# Fitting a helical minibinder to a Clostridium FMN reductase

This site on a Clostridium NADPH-dependent FMN reductase family protein mixes hydrophobic side chains with charged ones, across both loops and helices. A binder has to cover the greasy parts without cutting polar groups off from water and leaving them unpaired.

Target sequence: MRNILIIVDGNNDDARLKEEIVNEIRNYFKKDYNTDFIYLDKMNLKGCLGCFKCWTKTPGECIIKDDNEIKNRLFIEADYVIFVSKISYGMYSASFKVALDRIIPNISPFFKIINGEMHHRKRYNKDFKILTIGYSSNLLIDEKKTFEEIVKRNMINLHSKKNGVLVLESFNDLGKRIFNELESFCEVN

Starting minibinder, 63 residues: MSFFELFLKKLKIAIKLLKKIKKFFLKKIEEGKENGEDLKEVVEKQTKKFGEVVKHHFILQLN

The predicted pose of the binder on its target:
Amino acid sequence: MRNILIIVDGNNDDARLKEEIVNEIRNYFKKDYNTDFIYLDKMNLKGCLGCFKCWTKTPGECIIKDDNEIKNRLFIEADYVIFVSKISYGMYSASFKVALDRIIPNISPFFKIINGEMHHRKRYNKDFKILTIGYSSNLLIDEKKTFEEIVKRNMINLHSKKNGVLVLESFNDLGKRIFNELESFCEVN
Amino acid sequence: MSFFELFLKKLKIAIKLLKKIKKFFLKKIEEGKENGEDLKEVVEKQTKKFGEVVKHHFILQLN
């Protein structure tokens, strides 16, 4: 049985659009999946301090002890991960970025110097499969393109070869668009 | 690639990104004016949201 992790941002802007997106995702995975939903507005997550101790003193572990441990464990165990974030100025929402910063040091290690050379440090030998769903009912034309570019760069850092981006601007055909994207993303080939 | 060269490359990407989000910020203020919203209220609202987004995206942009 496949493990599905959905991480939903804590933004209250466009809450009705977000709620419908989450409901469609829940309905798609209601049968034959082990599904976990993380709602960032209901988690005790402190912002990243920028201290870099997860690279140096406690490799792969953040020194801040809060709900981040459960989130990161579910992320590592998932077969498919779905990000749900409001698009804010072409970027992830602030709440989603907080959660993302607390994942990246554990999964996509930053470079370190070994024998005078920089090396990427892999925490896990895993190809993460990540679908990003961005939503905004008042999206500027170039915001979509910017968000897609940012997500693509982030998937490289997360070592996600199988990934996708779906940008949802309204309720129009919402269920069909989500269903088709999930069918394509979860397809075994 | 040296650490300094990688850092400069990431810094250039971050600066280009900041210019894009500044452009979106200004466009949303202008949109509020065109919709007849009070300018002071639009600026205050957008500045607060913009500050939160920038704070969390540029303290540790590790892209």

All structures and effects on binding here are computed, not measured. Each mutant is made from, and compared with, the best design so far, which I call the working design.

## The central patch and the binder's N-terminus

With V53Y in place, predicted binding is weaker than for the starting design. Binder Val53, on helix 2, rests against target Tyr89 and Met91, whereas the tyrosine mutant cannot be placed reliably. The ring probably needs more room than this spot offers, and valine stays.

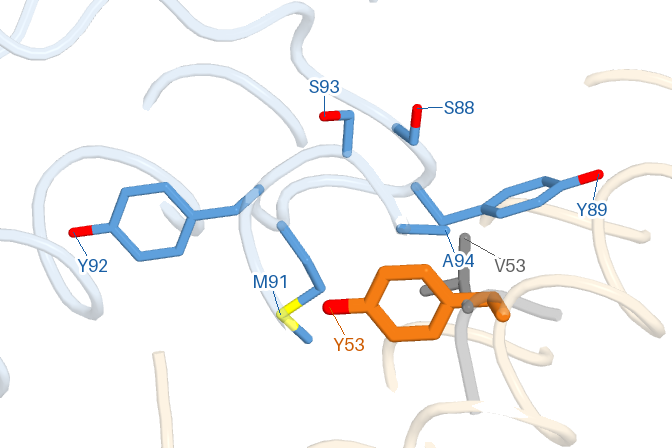
V53Y near target Tyr89, Met91 and Ala94, with the old side chain gray, the new one orange and target residues blue. Here and below, any dashes link polar atoms that lie close in one sampled model; the description keeps to bonds found in a majority of the models.

If I had to sum up the prediction for S2A in a word, it'd be neutral. Neither serine nor alanine at this binder loop position keeps a steady hold on the target, so the hydroxyl seems dispensable. The replacement is not kept.

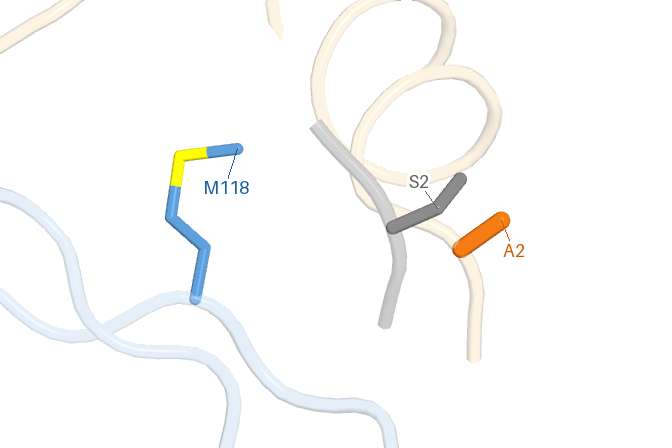
S2A, shown with target Met118.

## Helix 1 and the target loop around Asn138

If the binder is given K28L, it is predicted to bind far worse. Binder Lys28 lies against target Tyr89 and Leu140, hydrogen-bonds to the backbone of target Asn138 and forms a salt bridge with target Glu143. The mutant has no dependable bound arrangement, plausibly because leucine can imitate lysine's hydrocarbon stem but not its charged tip. Lysine stays.

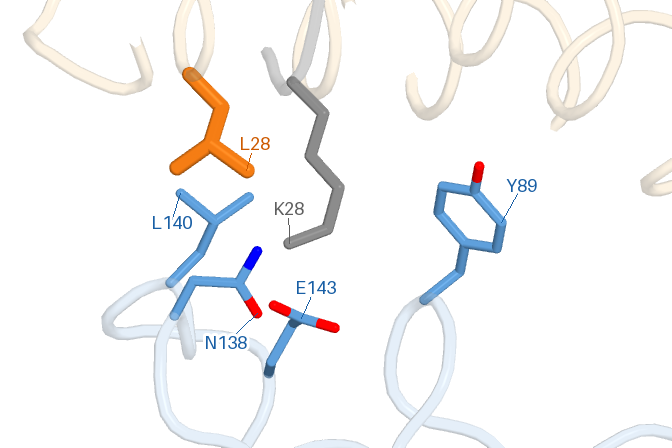
K28L laid onto the earlier design's pose, with target Tyr89, Asn138, Leu140 and Glu143.

The E31Q replacement increases the binder's predicted affinity. Binder Glu31 only grazes target Leu140, while Gln31 hydrogen-bonds to target Asn138. An amide can donate a hydrogen bond as well as accept one, and shedding a negative charge may also help near this acidic stretch of the target. E31Q enters the working design.

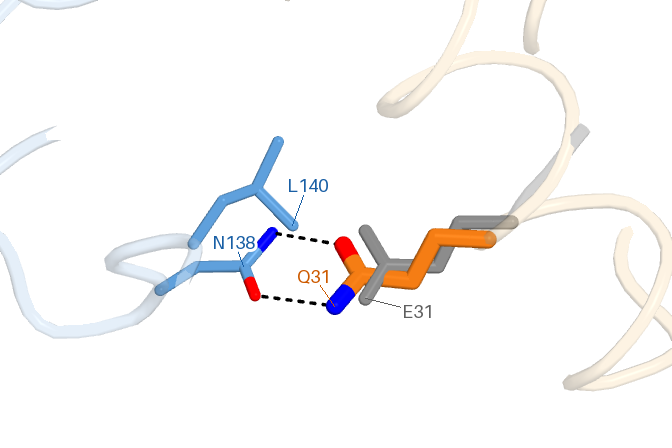
E31Q beside target Asn138 and Leu140.

## The helix faces around target Tyr89 and Met91

Mutant I21F is modelled as a compromised binder. On binder helix 1, phenylalanine meets target Tyr89 and Met91 just as isoleucine does. Elsewhere, binder Lys23 gains a salt bridge with target Asp142, and binder Val53 reaches target Ser88. These contacts don't explain the decline, though I suspect the ring is too bulky. I21F is dropped.

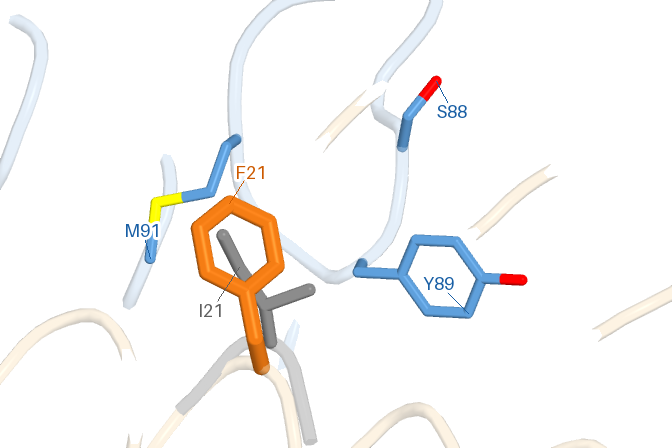
I21F with target Ser88, Tyr89 and Met91.

With F24W in place, computed binding is weaker than for the working design. Both rings touch target Tyr89, Gly90, Leu140, Asp142, Glu143 and Thr146, but with tryptophan the binder shifts. Its Lys20 loses a salt bridge with target Glu149, while other contacts appear, including a bridge from binder Lys45 to target Asp13. Accommodating the indole apparently costs more than it returns, so it is not kept.

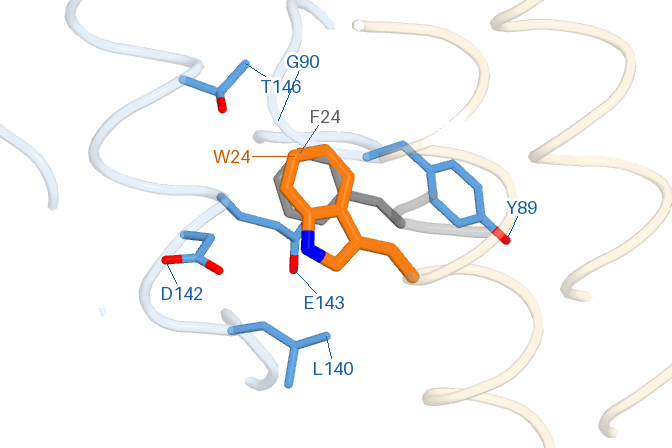
F24W among target Tyr89, Leu140, Asp142, Glu143 and Thr146.

My short summary of the prediction for L17P is far worse. Binder Leu17 nestles against target Met91 and Ile150, and the mutant yields no trustworthy pose. Proline lacks the backbone NH that a helix needs, so it likely distorts helix 1 besides removing the leucine's packing. Leucine stays.

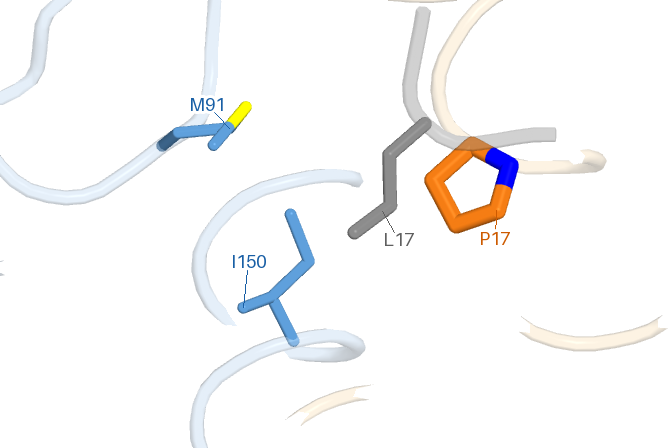
L17P with target Met91 and Ile150.

Given I21A, the binder is expected to bind the target better. Binder Ile21 touches target Tyr89 and Met91, while alanine keeps only Met91. Alanine thus beats isoleucine, which beats phenylalanine, suggesting that a small side chain lets the helix seat more comfortably even at the price of a contact. I21A is carried forward.

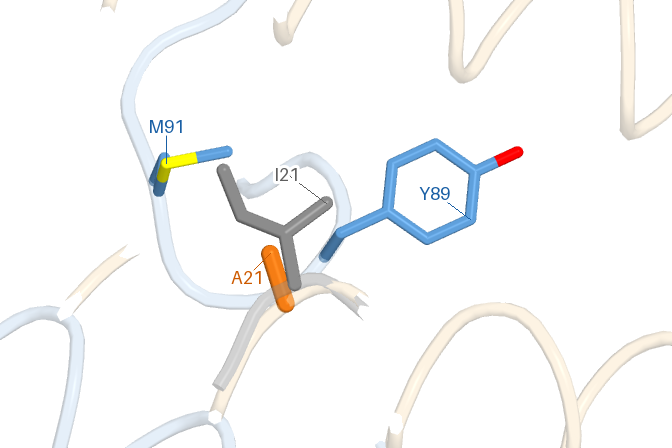
I21A beside target Tyr89 and Met91.

The Q46M replacement decreases modelled affinity. Binder Gln46, on helix 2, hydrogen-bonds to target Tyr89 through both backbone and side chain. Methionine merely brushes that tyrosine, and binder Lys49 loses its contact with it too. A thioether is presumably a poor substitute for the polar amide, and Q46M is set aside.

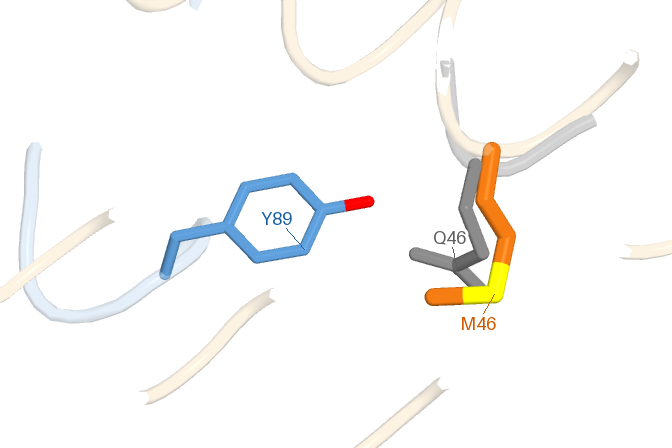
Q46M with target Tyr89.

Mutant F24A+Q46H is predicted to be an improved binder. Of the phenylalanine's broad footprint, binder Ala24 retains only target Tyr89 and Glu143, while binder His46 preserves glutamine's hydrogen bonding to target Tyr89. Binder Lys20 now leans on target Thr146, and binder Lys27 forms a salt bridge with target Asp142. Removing the ring may let helix 1 settle closer, but neither replacement is tested alone, so the credit belongs to the pair. Both join the working design.

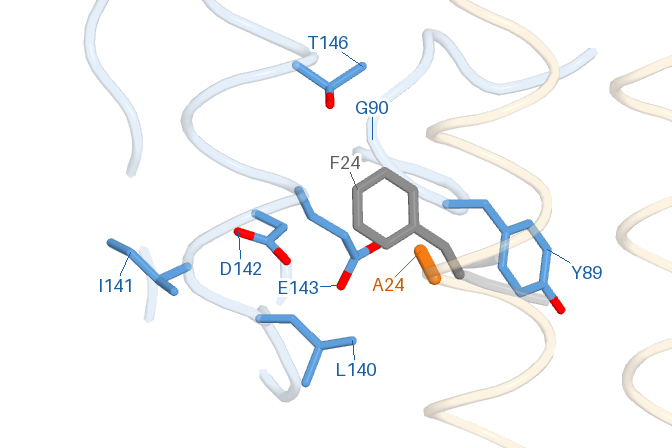
F24A among target Tyr89, Leu140, Asp142, Glu143 and Thr146.

With K49I+Q61N in place, predicted binding is about the same as for the working design. Binder Ile49 still contacts target Tyr89 but gives up lysine's salt bridge with target Asp13. In the binder's tail, Asn61 loses glutamine's faint contacts with target Phe52, Ile104 and Asn157, and binder Lys20 also leaves target Thr146. These interactions look expendable, unless opposing effects cancel. The pair is not adopted.

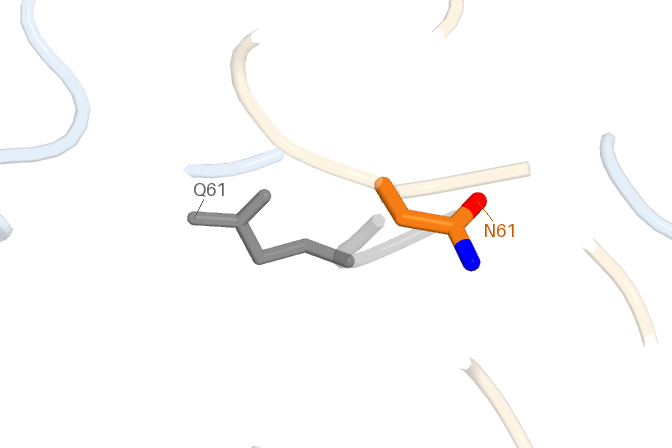
Q61N with the old binder laid onto the new pose and no target residue close enough to draw.

Summing up A21W+A24T, the computed verdict is far worse. Like the alanines they replace, binder Trp21 touches target Met91 and binder Thr24 touches target Tyr89 and Glu143. Binder His57 gains contacts with target Tyr92 and Lys97, but backbone hydrogen bonds disappear between binder His46 and target Tyr89, and between binder Ile59 and target Lys97. Added bulk may disturb how the whole binder sits, which fits the earlier size trend, though the blame cannot be divided. Both alanines stay.

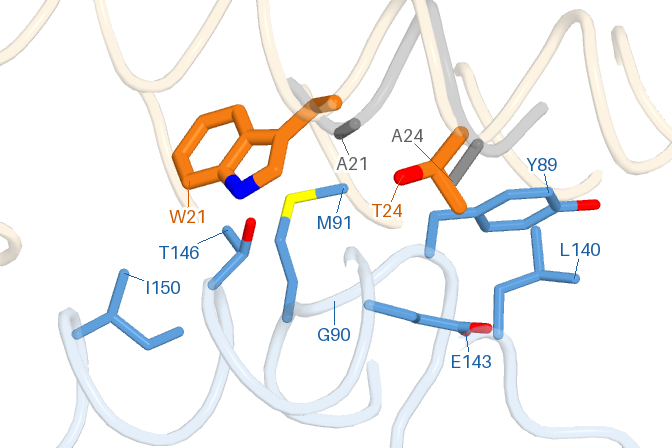
A21W+A24T with target Tyr89, Met91, Glu143, Thr146 and Ile150.

## Helix 2, its neighbours and the tail

If the binder carries F25I+V53E, it is expected to bind far worse. Binder Ile25 keeps phenylalanine's contact with target Tyr89. Binder Glu53 trades valine's contact with target Met91 for hydrogen bonds to target Asn11, Ser88 and the Ala94 backbone. Binder His57 again picks up target Tyr92 and Lys97, while binder Gln31 loses its bond to target Asn138. The new bonds may not repay the cost of stripping water from a carboxylate, although losing the ring at binder position 25 could matter too. Neither replacement is kept.

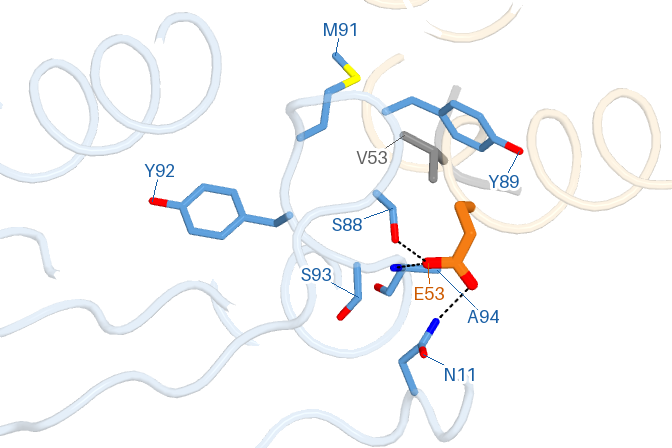
V53E among target Asn11, Ser88, Met91 and Ala94.

The Q61F+L62F change leaves predicted affinity essentially unaltered. Binder Phe61 finds no lasting partner in place of glutamine's faint contacts, and binder Phe62 exchanges leucine's packing against target Leu100 for glancing contact with target Phe52 and Asn157. Binder Ile59 loses its backbone bond to target Lys97 and its contact with target Asp101, while binder His57 gains target Tyr92 and Lys97. Gains and losses may balance, and the working design is unchanged.

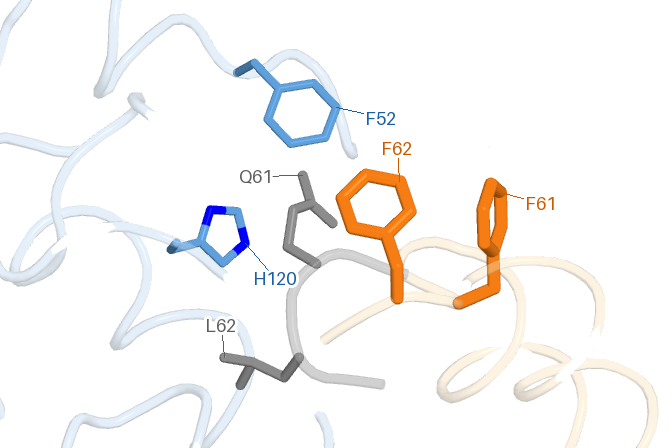
Q61F+L62F with the old binder laid onto the new pose, near target Phe52 and His120.

Mutant E52F comes out as a poorer binder in the prediction. Glutamate and phenylalanine alike only skim target Ala94, so the contacts offer no explanation. Binder Glu52 stays.

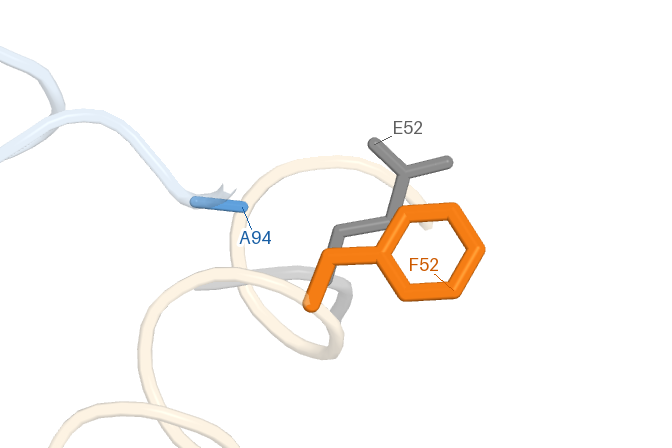
E52F beside target Ala94.

With V54T in place, modelled binding is about the same as for the working design. Binder Val54 has no consistent target contact, and the similarly shaped threonine only just reaches target Met91. The position appears peripheral, and valine is retained.

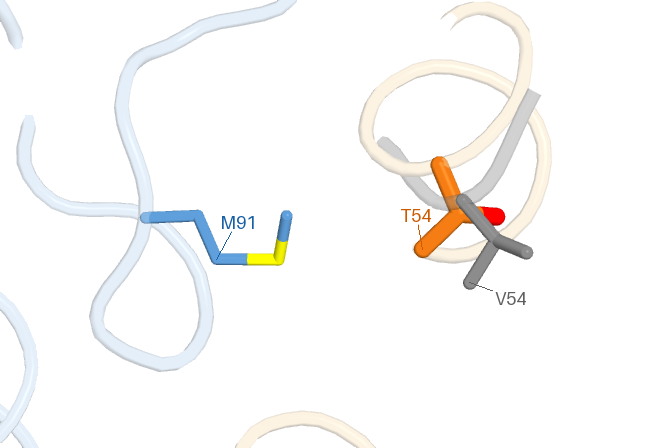
V54T with target Met91.

## The whole interface

The best design carries I21A+F24A+E31Q+Q46H. It is predicted to bind far better than the start, with a confidently modelled interface.

Final sequence: MSFFELFLKKLKIAIKLLKKAKKAFLKKIEQGKENGEDLKEVVEKHTKKFGEVVKHHFILQLN

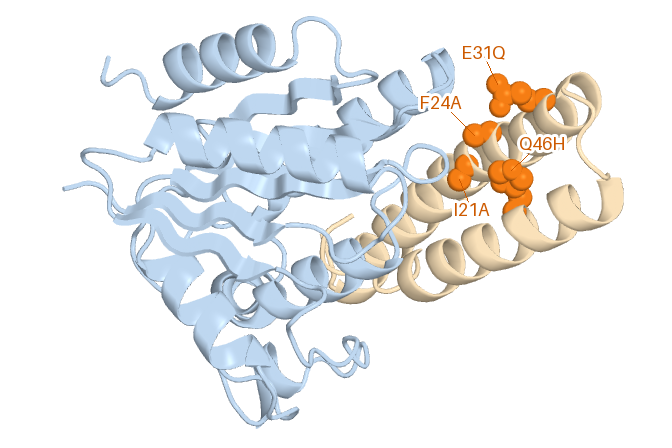
The final complex, with the target pale blue, the binder pale orange and side chains that differ from the start as orange spheres.

The predictions favor a binder built around target Tyr89 and Met91. Binder Phe25, Phe50 and Val53 supply hydrophobic cover, with small side chains at binder positions 21 and 24 and a hydrogen-bonding one, histidine or glutamine, at 46. The case for alanine is direct at 21, whereas at 24 it rests on paired replacements.

Around that patch, they favor polar partners on helix 1: binder Lys28 for target Glu143 and the Asn138 backbone, and a neutral amide at binder position 31 for target Asn138. Binder Lys20 and Lys27 add modelled salt bridges with target Glu149 and Asp142. Binder positions 2, 49, 54, 61 and 62 tolerate the replacements tried. On the binder, the predictions argue against large rings at 21 and 24, proline in place of Leu17, nonpolar replacements at 28 and 46, phenylalanine at 52, and a bulky or, less certainly, charged side chain at 53.